# Designing a minibinder against an SRPBCC family protein

The target is an SRPBCC family protein from Chloroflexota, or possibly one domain of it.

Target sequence: MIKIEQSVVINRPIEEVFAFVTDYETHLQWQSGVLEAKITSEGPLGVGSQYTYMMQLLGRRLETAGEITEHEPPSKHGWKATSGPFPVFQGGFLFEAVDGSTKVTMVTEAEAGGFFKLAEPLALRMTQRQLETSLNNLKDLLEA

Starting binder: GEFKMSEESRKELEKLFKELIKKAPDVVSEDELERLYQKILKKIKTEEEVEEAYRFFLFLLILQ

A model of the two together, with the target as the first chain:
Amino acid sequence: MIKIEQSVVINRPIEEVFAFVTDYETHLQWQSGVLEAKITSEGPLGVGSQYTYMMQLLGRRLETAGEITEHEPPSKHGWKATSGPFPVFQGGFLFEAVDGSTKVTMVTEAEAGGFFKLAEPLALRMTQRQLETSLNNLKDLLEA
Amino acid sequence: GEFKMSEESRKELEKLFKELIKKAPDVVSEDELERLYQKILKKIKTEEEVEEAYRFFLFLLILQ
Repeated sequence: MIKIEQSVVINRPIEEVFAFVTDYETHLQWQSGVLEAKITSEGPLGVGSQYTYMMQLLGRRLETAGEITEHEPPSKHGWKATSGPFPVFQGGFLFEAVDGSTKVTMVTEAEAGGFFKLAEPLALRMTQRQLETSLNNLKDLLEA
Repeated sequence: GEFKMSEESRKELEKLFKELIKKAPDVVSEDELERLYQKILKKIKTEEEVEEAYRFFLFLLILQ
């Protein structure tokens, strides 16, 4: 099991940050490897809404789908994958106002299959660094 | 009998692994990734495990 979280402080109001992060079509701008992310269900975003992610790796496209499991504006947004190569892939975002800025915590959990035990120390280090990079990209976009 | 991975499967895994080396953050070394790759190759005994290894490397790449 990979279980990772990372945080960043973004110098913008919490409502602005929450709206940007939960607008799935922005994810291609700051999350690495994402070609497209979108909400595919109808109606307002909330628990039970459905999403897809399209990634491109080495000329292949990988599509995953999932469901929103938490949606409490402006503080919580959670998801779980319902299709994809892993038994468990889920996570979310936590938002906290800090003196007019926003602390965003991104949480990711995955069961990566039978080779995970061999890779656990490396996978944790790699994934932690990547979450940090993605959150710094998000910060740069919002503060630009 | 002993399992032998097809040349096609081996080339596909190798491409994915080389991409992982290119994208890996500096908190892991190329040598650490090479050792992991060799351990995974030695552990593969079925075609299903070839697919599991492929998906595992894709998982690591998606997180990069």

Every structure and every change in binding here comes from prediction, not measurement.

## 1. K15A and V27W

Q: How does the binder fare with K15A in helix 1 and V27W in the following loop?

A: The mutant underperforms the starting design in silico, so the start remains the incumbent, the best so far. Alanine gives up only a faint touch on target L58. Tryptophan reaches target M126 but loses valine's backbone hydrogen bond to target R125, so its bulk may unsettle the loop.

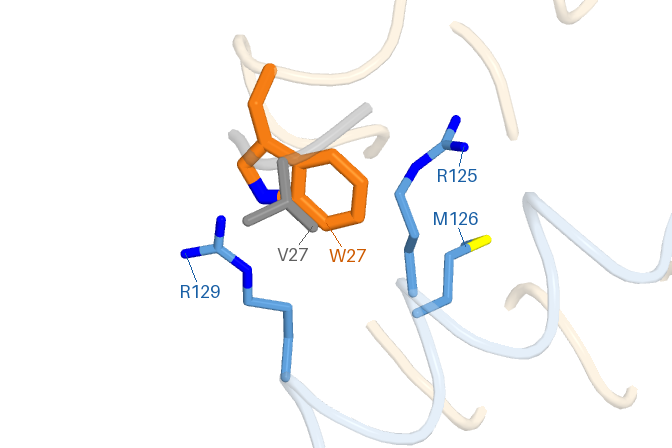
V27W beside target R125, M126 and R129, with the old side chain gray, the new one orange and target residues blue. In every panel, a dashed line is a polar contact in that particular model; some don't hold up in repeat predictions, and the text doesn't count them.

## 2. E32D and F56Y

Q: What about E32D in helix 2 with F56Y in helix 3?

A: The pair is expected to hurt and is dropped. No reliable bound structure emerges, so explanations are tentative. Aspartate may be too short for glutamate's salt bridge to target R125, while tyrosine brings a hydroxyl to the hydrophobic patch around target F115, F116 and A119.

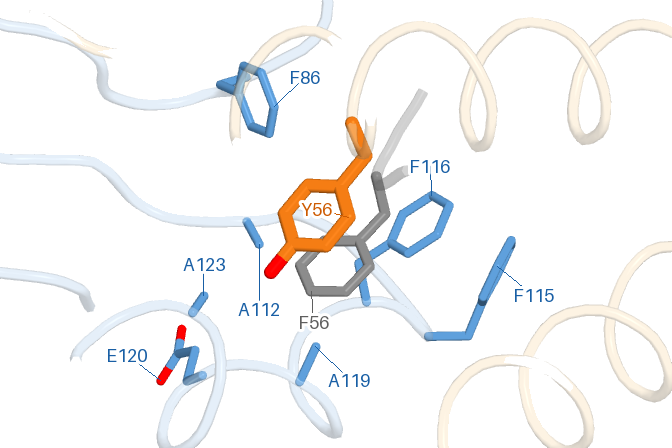
F56Y with target F115, F116, A119 and their neighbors.

## 3. L36V and R55Y

Q: What follows from L36V in helix 2 and R55Y in helix 3?

A: The modelled interaction gets stronger, and this mutant becomes the incumbent. Valine keeps target A119 and L122, leaving target L118 to binder I40. Tyrosine rests on target P85, as arginine did, and adds a hydrogen bond to target R60. Removing a positive charge near that arginine may help, though neither mutation is tested alone.

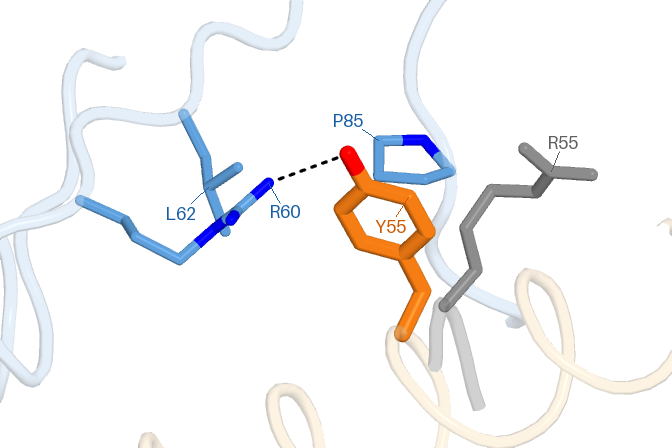
R55Y with target R60, L62 and P85.

## 4. L33F and L63Y

Q: How do two aromatics compare, L33F in helix 2 and L63Y in helix 3?

A: They underperform in silico, leaving mutant 3 in place. Phenylalanine adds target M126 to its contact with L122, but binder P25 and V28 lose that methionine. Tyrosine trades target M126 and T127 for F89. The larger rings seem to displace existing packing.

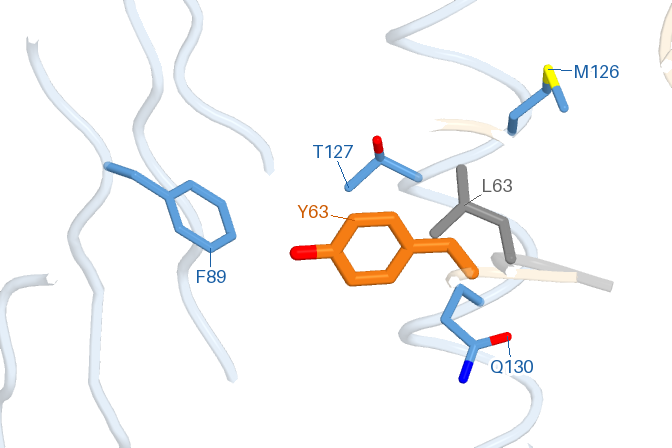
L63Y with target F89, M126, T127 and Q130.

## 5. L16F and L58M

Q: What happens with L16F in helix 1 and L58M in helix 3?

A: The modelled interaction weakens, and both are discarded. Phenylalanine lies more fully against target L57 and L58, and methionine keeps leucine's contacts with target L57 and L62. These local contacts do not explain the setback, though binder Y54 loses its hydrogen bond to target R60.

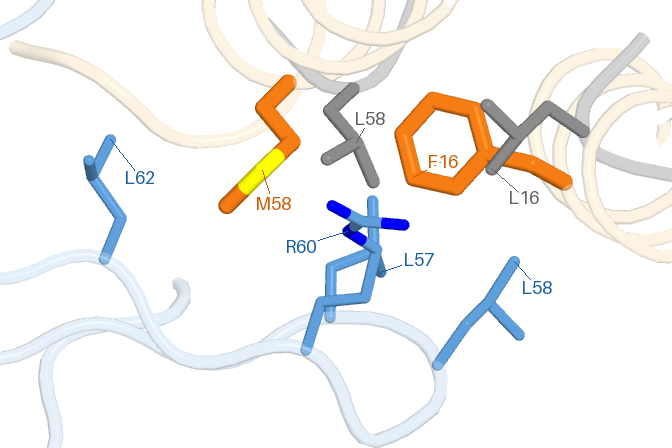
L58M and L16F with target L57, L58, R60 and L62.

## 6. Y54I and L63M

Q: What is the effect of Y54I and L63M, both in helix 3?

A: They are expected to hurt, so the incumbent stays. Isoleucine still touches target R60 but cannot replace tyrosine's hydrogen bond. Methionine gains a backbone hydrogen bond to target Q130 yet loses M126. New salt bridges from binder E12 and E51 to target R60 apparently do not compensate.

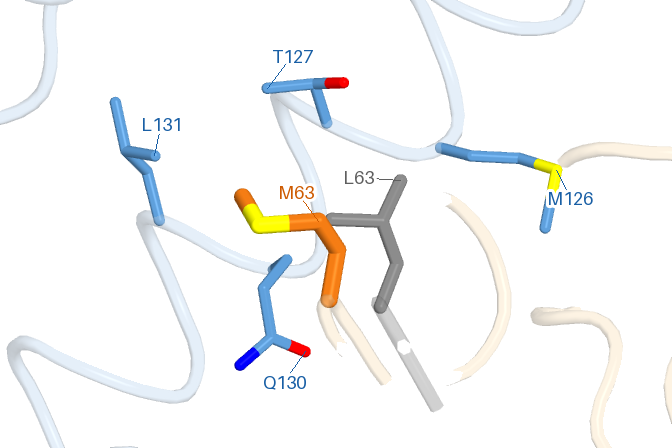
L63M with target M126, T127, Q130 and L131.

## 7. E32Y and F56M

Q: What if helix 2 takes E32Y and helix 3 takes F56M?

A: This mutant underperforms in silico and is set aside. Tyrosine touches target P121 in place of L122 and, being uncharged, forfeits the salt bridge to target R125. Methionine holds target F115 and F116 but loses A119, perhaps filling that patch less well than a flat ring.

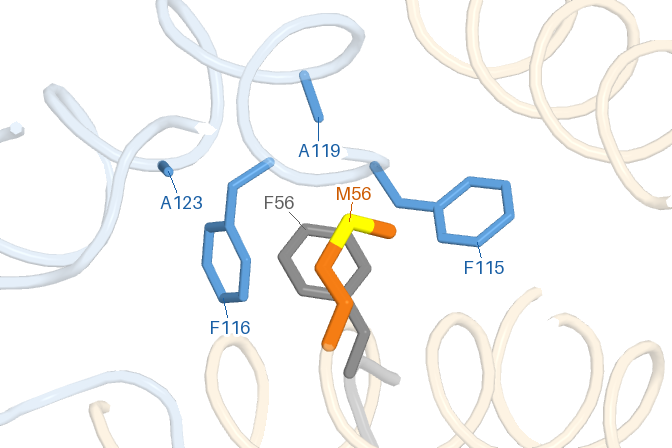
F56M with target F115, F116, A119 and A123.

## 8. K43R and L60P

Q: How does K43R in helix 2 fare alongside L60P in helix 3?

A: The modelled interaction gets weaker, and neither is kept. Arginine preserves lysine's contacts with target F115 and L118. Proline retains target M126 but loses A123, and binder F56 and F59 also shed contacts. Proline disrupts helical hydrogen bonding, making it the likelier cause.

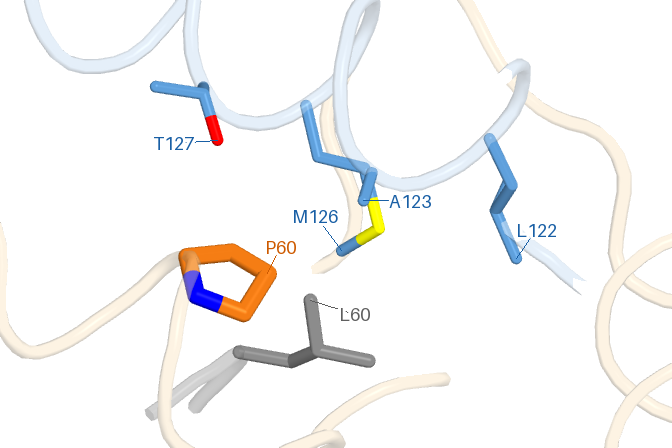
L60P with target L122, A123, M126 and T127.

## 9. K39F and L60D

Q: What comes of K39F in helix 2 with L60D in helix 3?

A: They are expected to hurt badly and are dropped. The binder cannot be placed with confidence, so causes are uncertain. Phenylalanine cannot supply lysine's hydrogen bond to the backbone of target L118. Aspartate puts a charge where leucine met nonpolar target A123 and M126, and burying it would be costly.

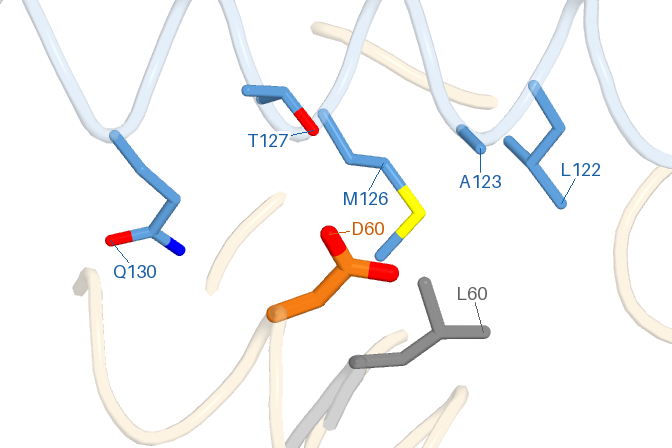
L60D with target L122, A123, M126, T127 and Q130.

## 10. E19K and A53S

Q: Where do E19K in helix 1 and A53S in helix 3 leave the binder?

A: It underperforms in silico, so the incumbent is unchanged. Lysine lies against target L58 just as glutamate did. Serine shifts from target F115 to F116, and binder F56 also loses F115. A polar hydroxyl may suit this aromatic surface poorly, although the charge reversal could contribute.

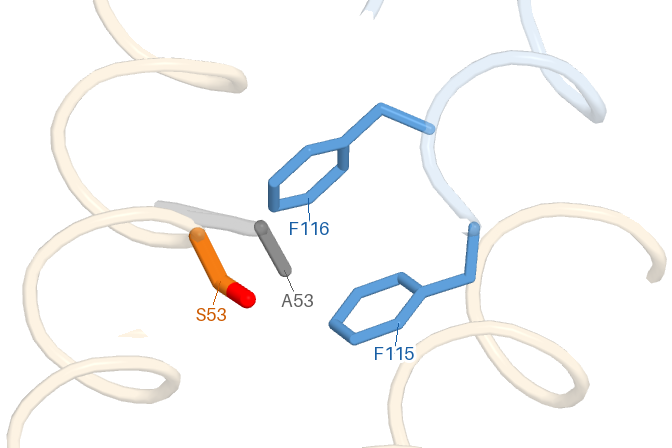
A53S with target F115 and F116.

## 11. K39V and F59V

Q: What do two valines do, K39V in helix 2 and F59V in helix 3?

A: They weaken the modelled interaction and are not retained. V39 loses the hydrogen bond to target L118 and only grazes it. Binder F59 spanned target F86, P87, V88 and F116, whereas valine reaches only F116, probably leaving that pocket underfilled.

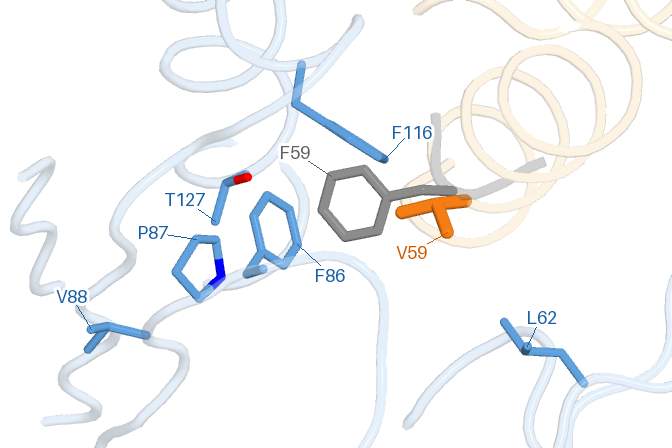
F59V with target F86, P87, V88, F116 and their neighbors.

## 12. I40A and A53K

Q: What about I40A in helix 2 together with A53K in helix 3?

A: The mutant underperforms severely in silico and is discarded. No dependable model of the complex results, but both original residues touched target F115. Alanine plausibly strips away hydrophobic cover, while lysine forces a long, charged chain into a space that held a methyl group.

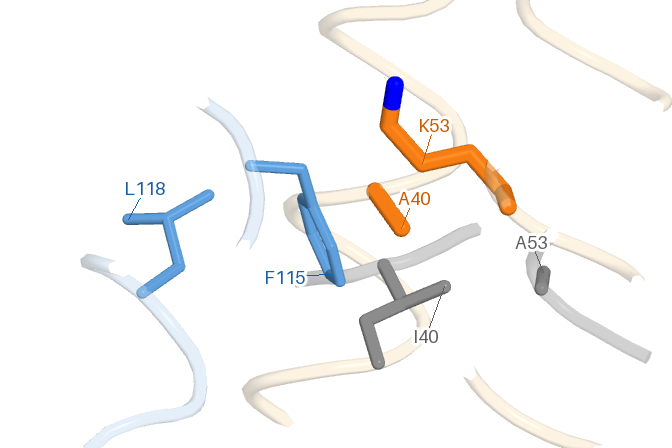
I40A and A53K with target F115 and L118.

## 13. E52W and Y54Q

Q: How does helix 3 respond to E52W and Y54Q?

A: The pair is expected to hurt, and the incumbent holds. Tryptophan reaches target G84, P85 and F116 but leaves F115, as does binder A53. Glutamine only brushes target R60, without tyrosine's hydrogen bond. The new aromatic contacts seem not to repay these losses.

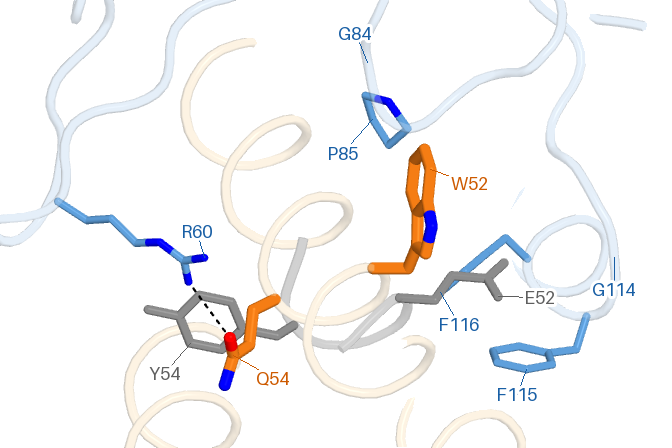
E52W and Y54Q with target R60, G84, P85, G114, F115 and F116.

## 14. Y54E and L63V

Q: What results from Y54E and L63V in helix 3?

A: The modelled interaction is weaker, so both are dropped. Despite its complementary charge, glutamate forms no lasting contact with target R60, perhaps lacking tyrosine's reach. Valine loses target M126 and T127 and scarcely meets Q130. Like the earlier replacements for binder L63, it misses M126.

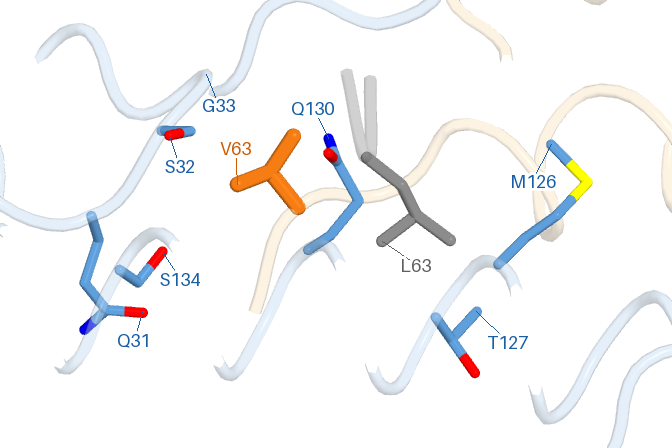
L63V with target M126, T127, Q130 and their neighbors.

## 15. I62A and Q64N

Q: What happens with I62A in helix 3 and Q64N at the binder's tail?

A: The mutant outperforms the incumbent by a wide margin in silico and replaces it. Alanine keeps target L57 but releases M55 and F86, and asparagine loosens glutamine's contact with target M126. Binder L60 gains target L122. Smaller side chains may let the helix settle better, but the contacts do not explain so large a gain or show which mutation matters.

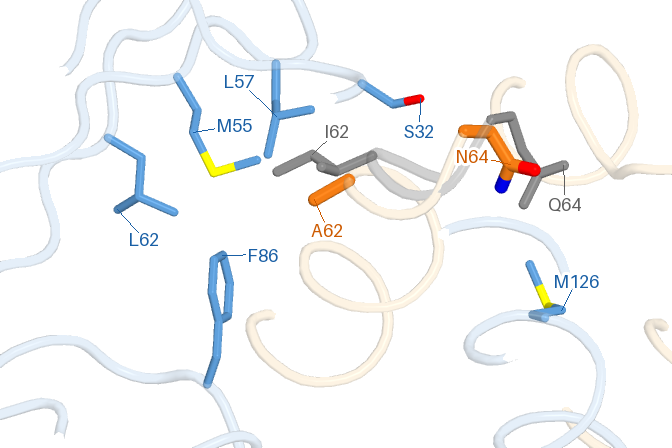
I62A and Q64N with target M55, L57, F86, M126 and their neighbors.

## 16. V28Y and F56W

Q: How do V28Y in the first loop and F56W in helix 3 compare?

A: They are expected to hurt greatly, and mutant 15 stays. Tyrosine keeps valine's partners, target L122 and M126, but binder L33 loses the former and binder P25 the latter. Tryptophan retains target F116 and A119 but loses F115. Both may be too bulky for their sites.

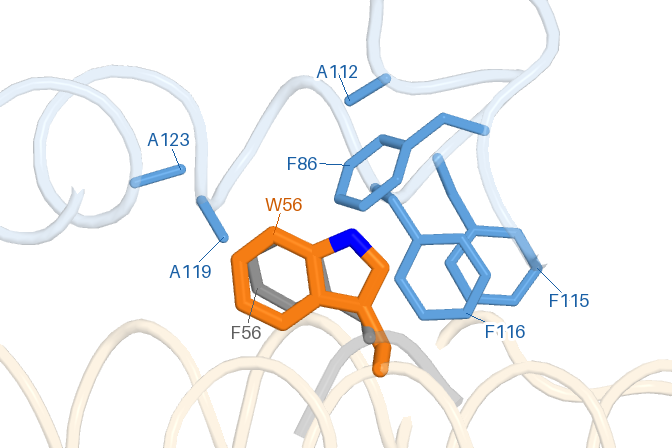
F56W with target F115, F116, A119 and their neighbors.

## What this target wants

The best design is mutant 15, carrying L36V, R55Y, I62A and Q64N. It far outperforms the start in silico, with a confidently modelled interface.

Final binder: GEFKMSEESRKELEKLFKELIKKAPDVVSEDELERVYQKILKKIKTEEEVEEAYYFFLFLLALN

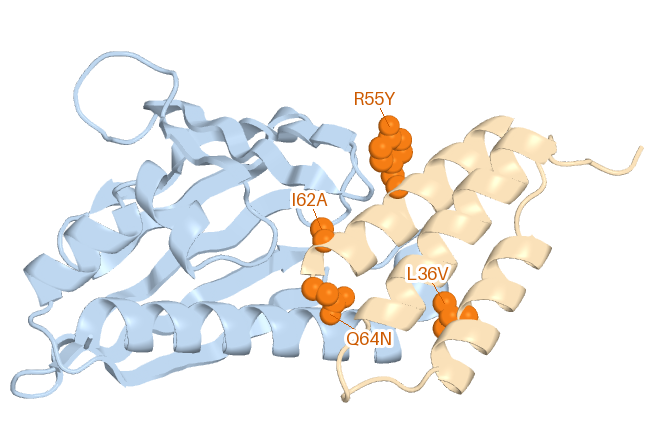
The final complex, with the target pale blue, the binder pale orange and side chains that differ from the start as orange spheres.

Because mutations came in pairs, preferences at single positions are inferences. The predictions favor a closely fitted hydrophobic core. Binder I40, small A53 and aromatic F56 cover target F115, and binder F59 fills the pocket at target F86, P87, V88 and F116. Binder V28, V36, L60 and L63 line the target helix from A119 to Q130.

Around this core, the predictions favor binder E32 pairing with target R125, Y54 hydrogen bonding to target R60, and K39 lying against target L118. They also favor tyrosine at binder position 55 together with valine at 36, and alanine at 62 together with asparagine at 64.

They disfavor charge or polarity at binder positions 53 and 60, proline in helix 3, shrinking I40 or F59, replacing Y54, F56 or L63, and large rings in the first loop. Fit appears to matter more than added bulk.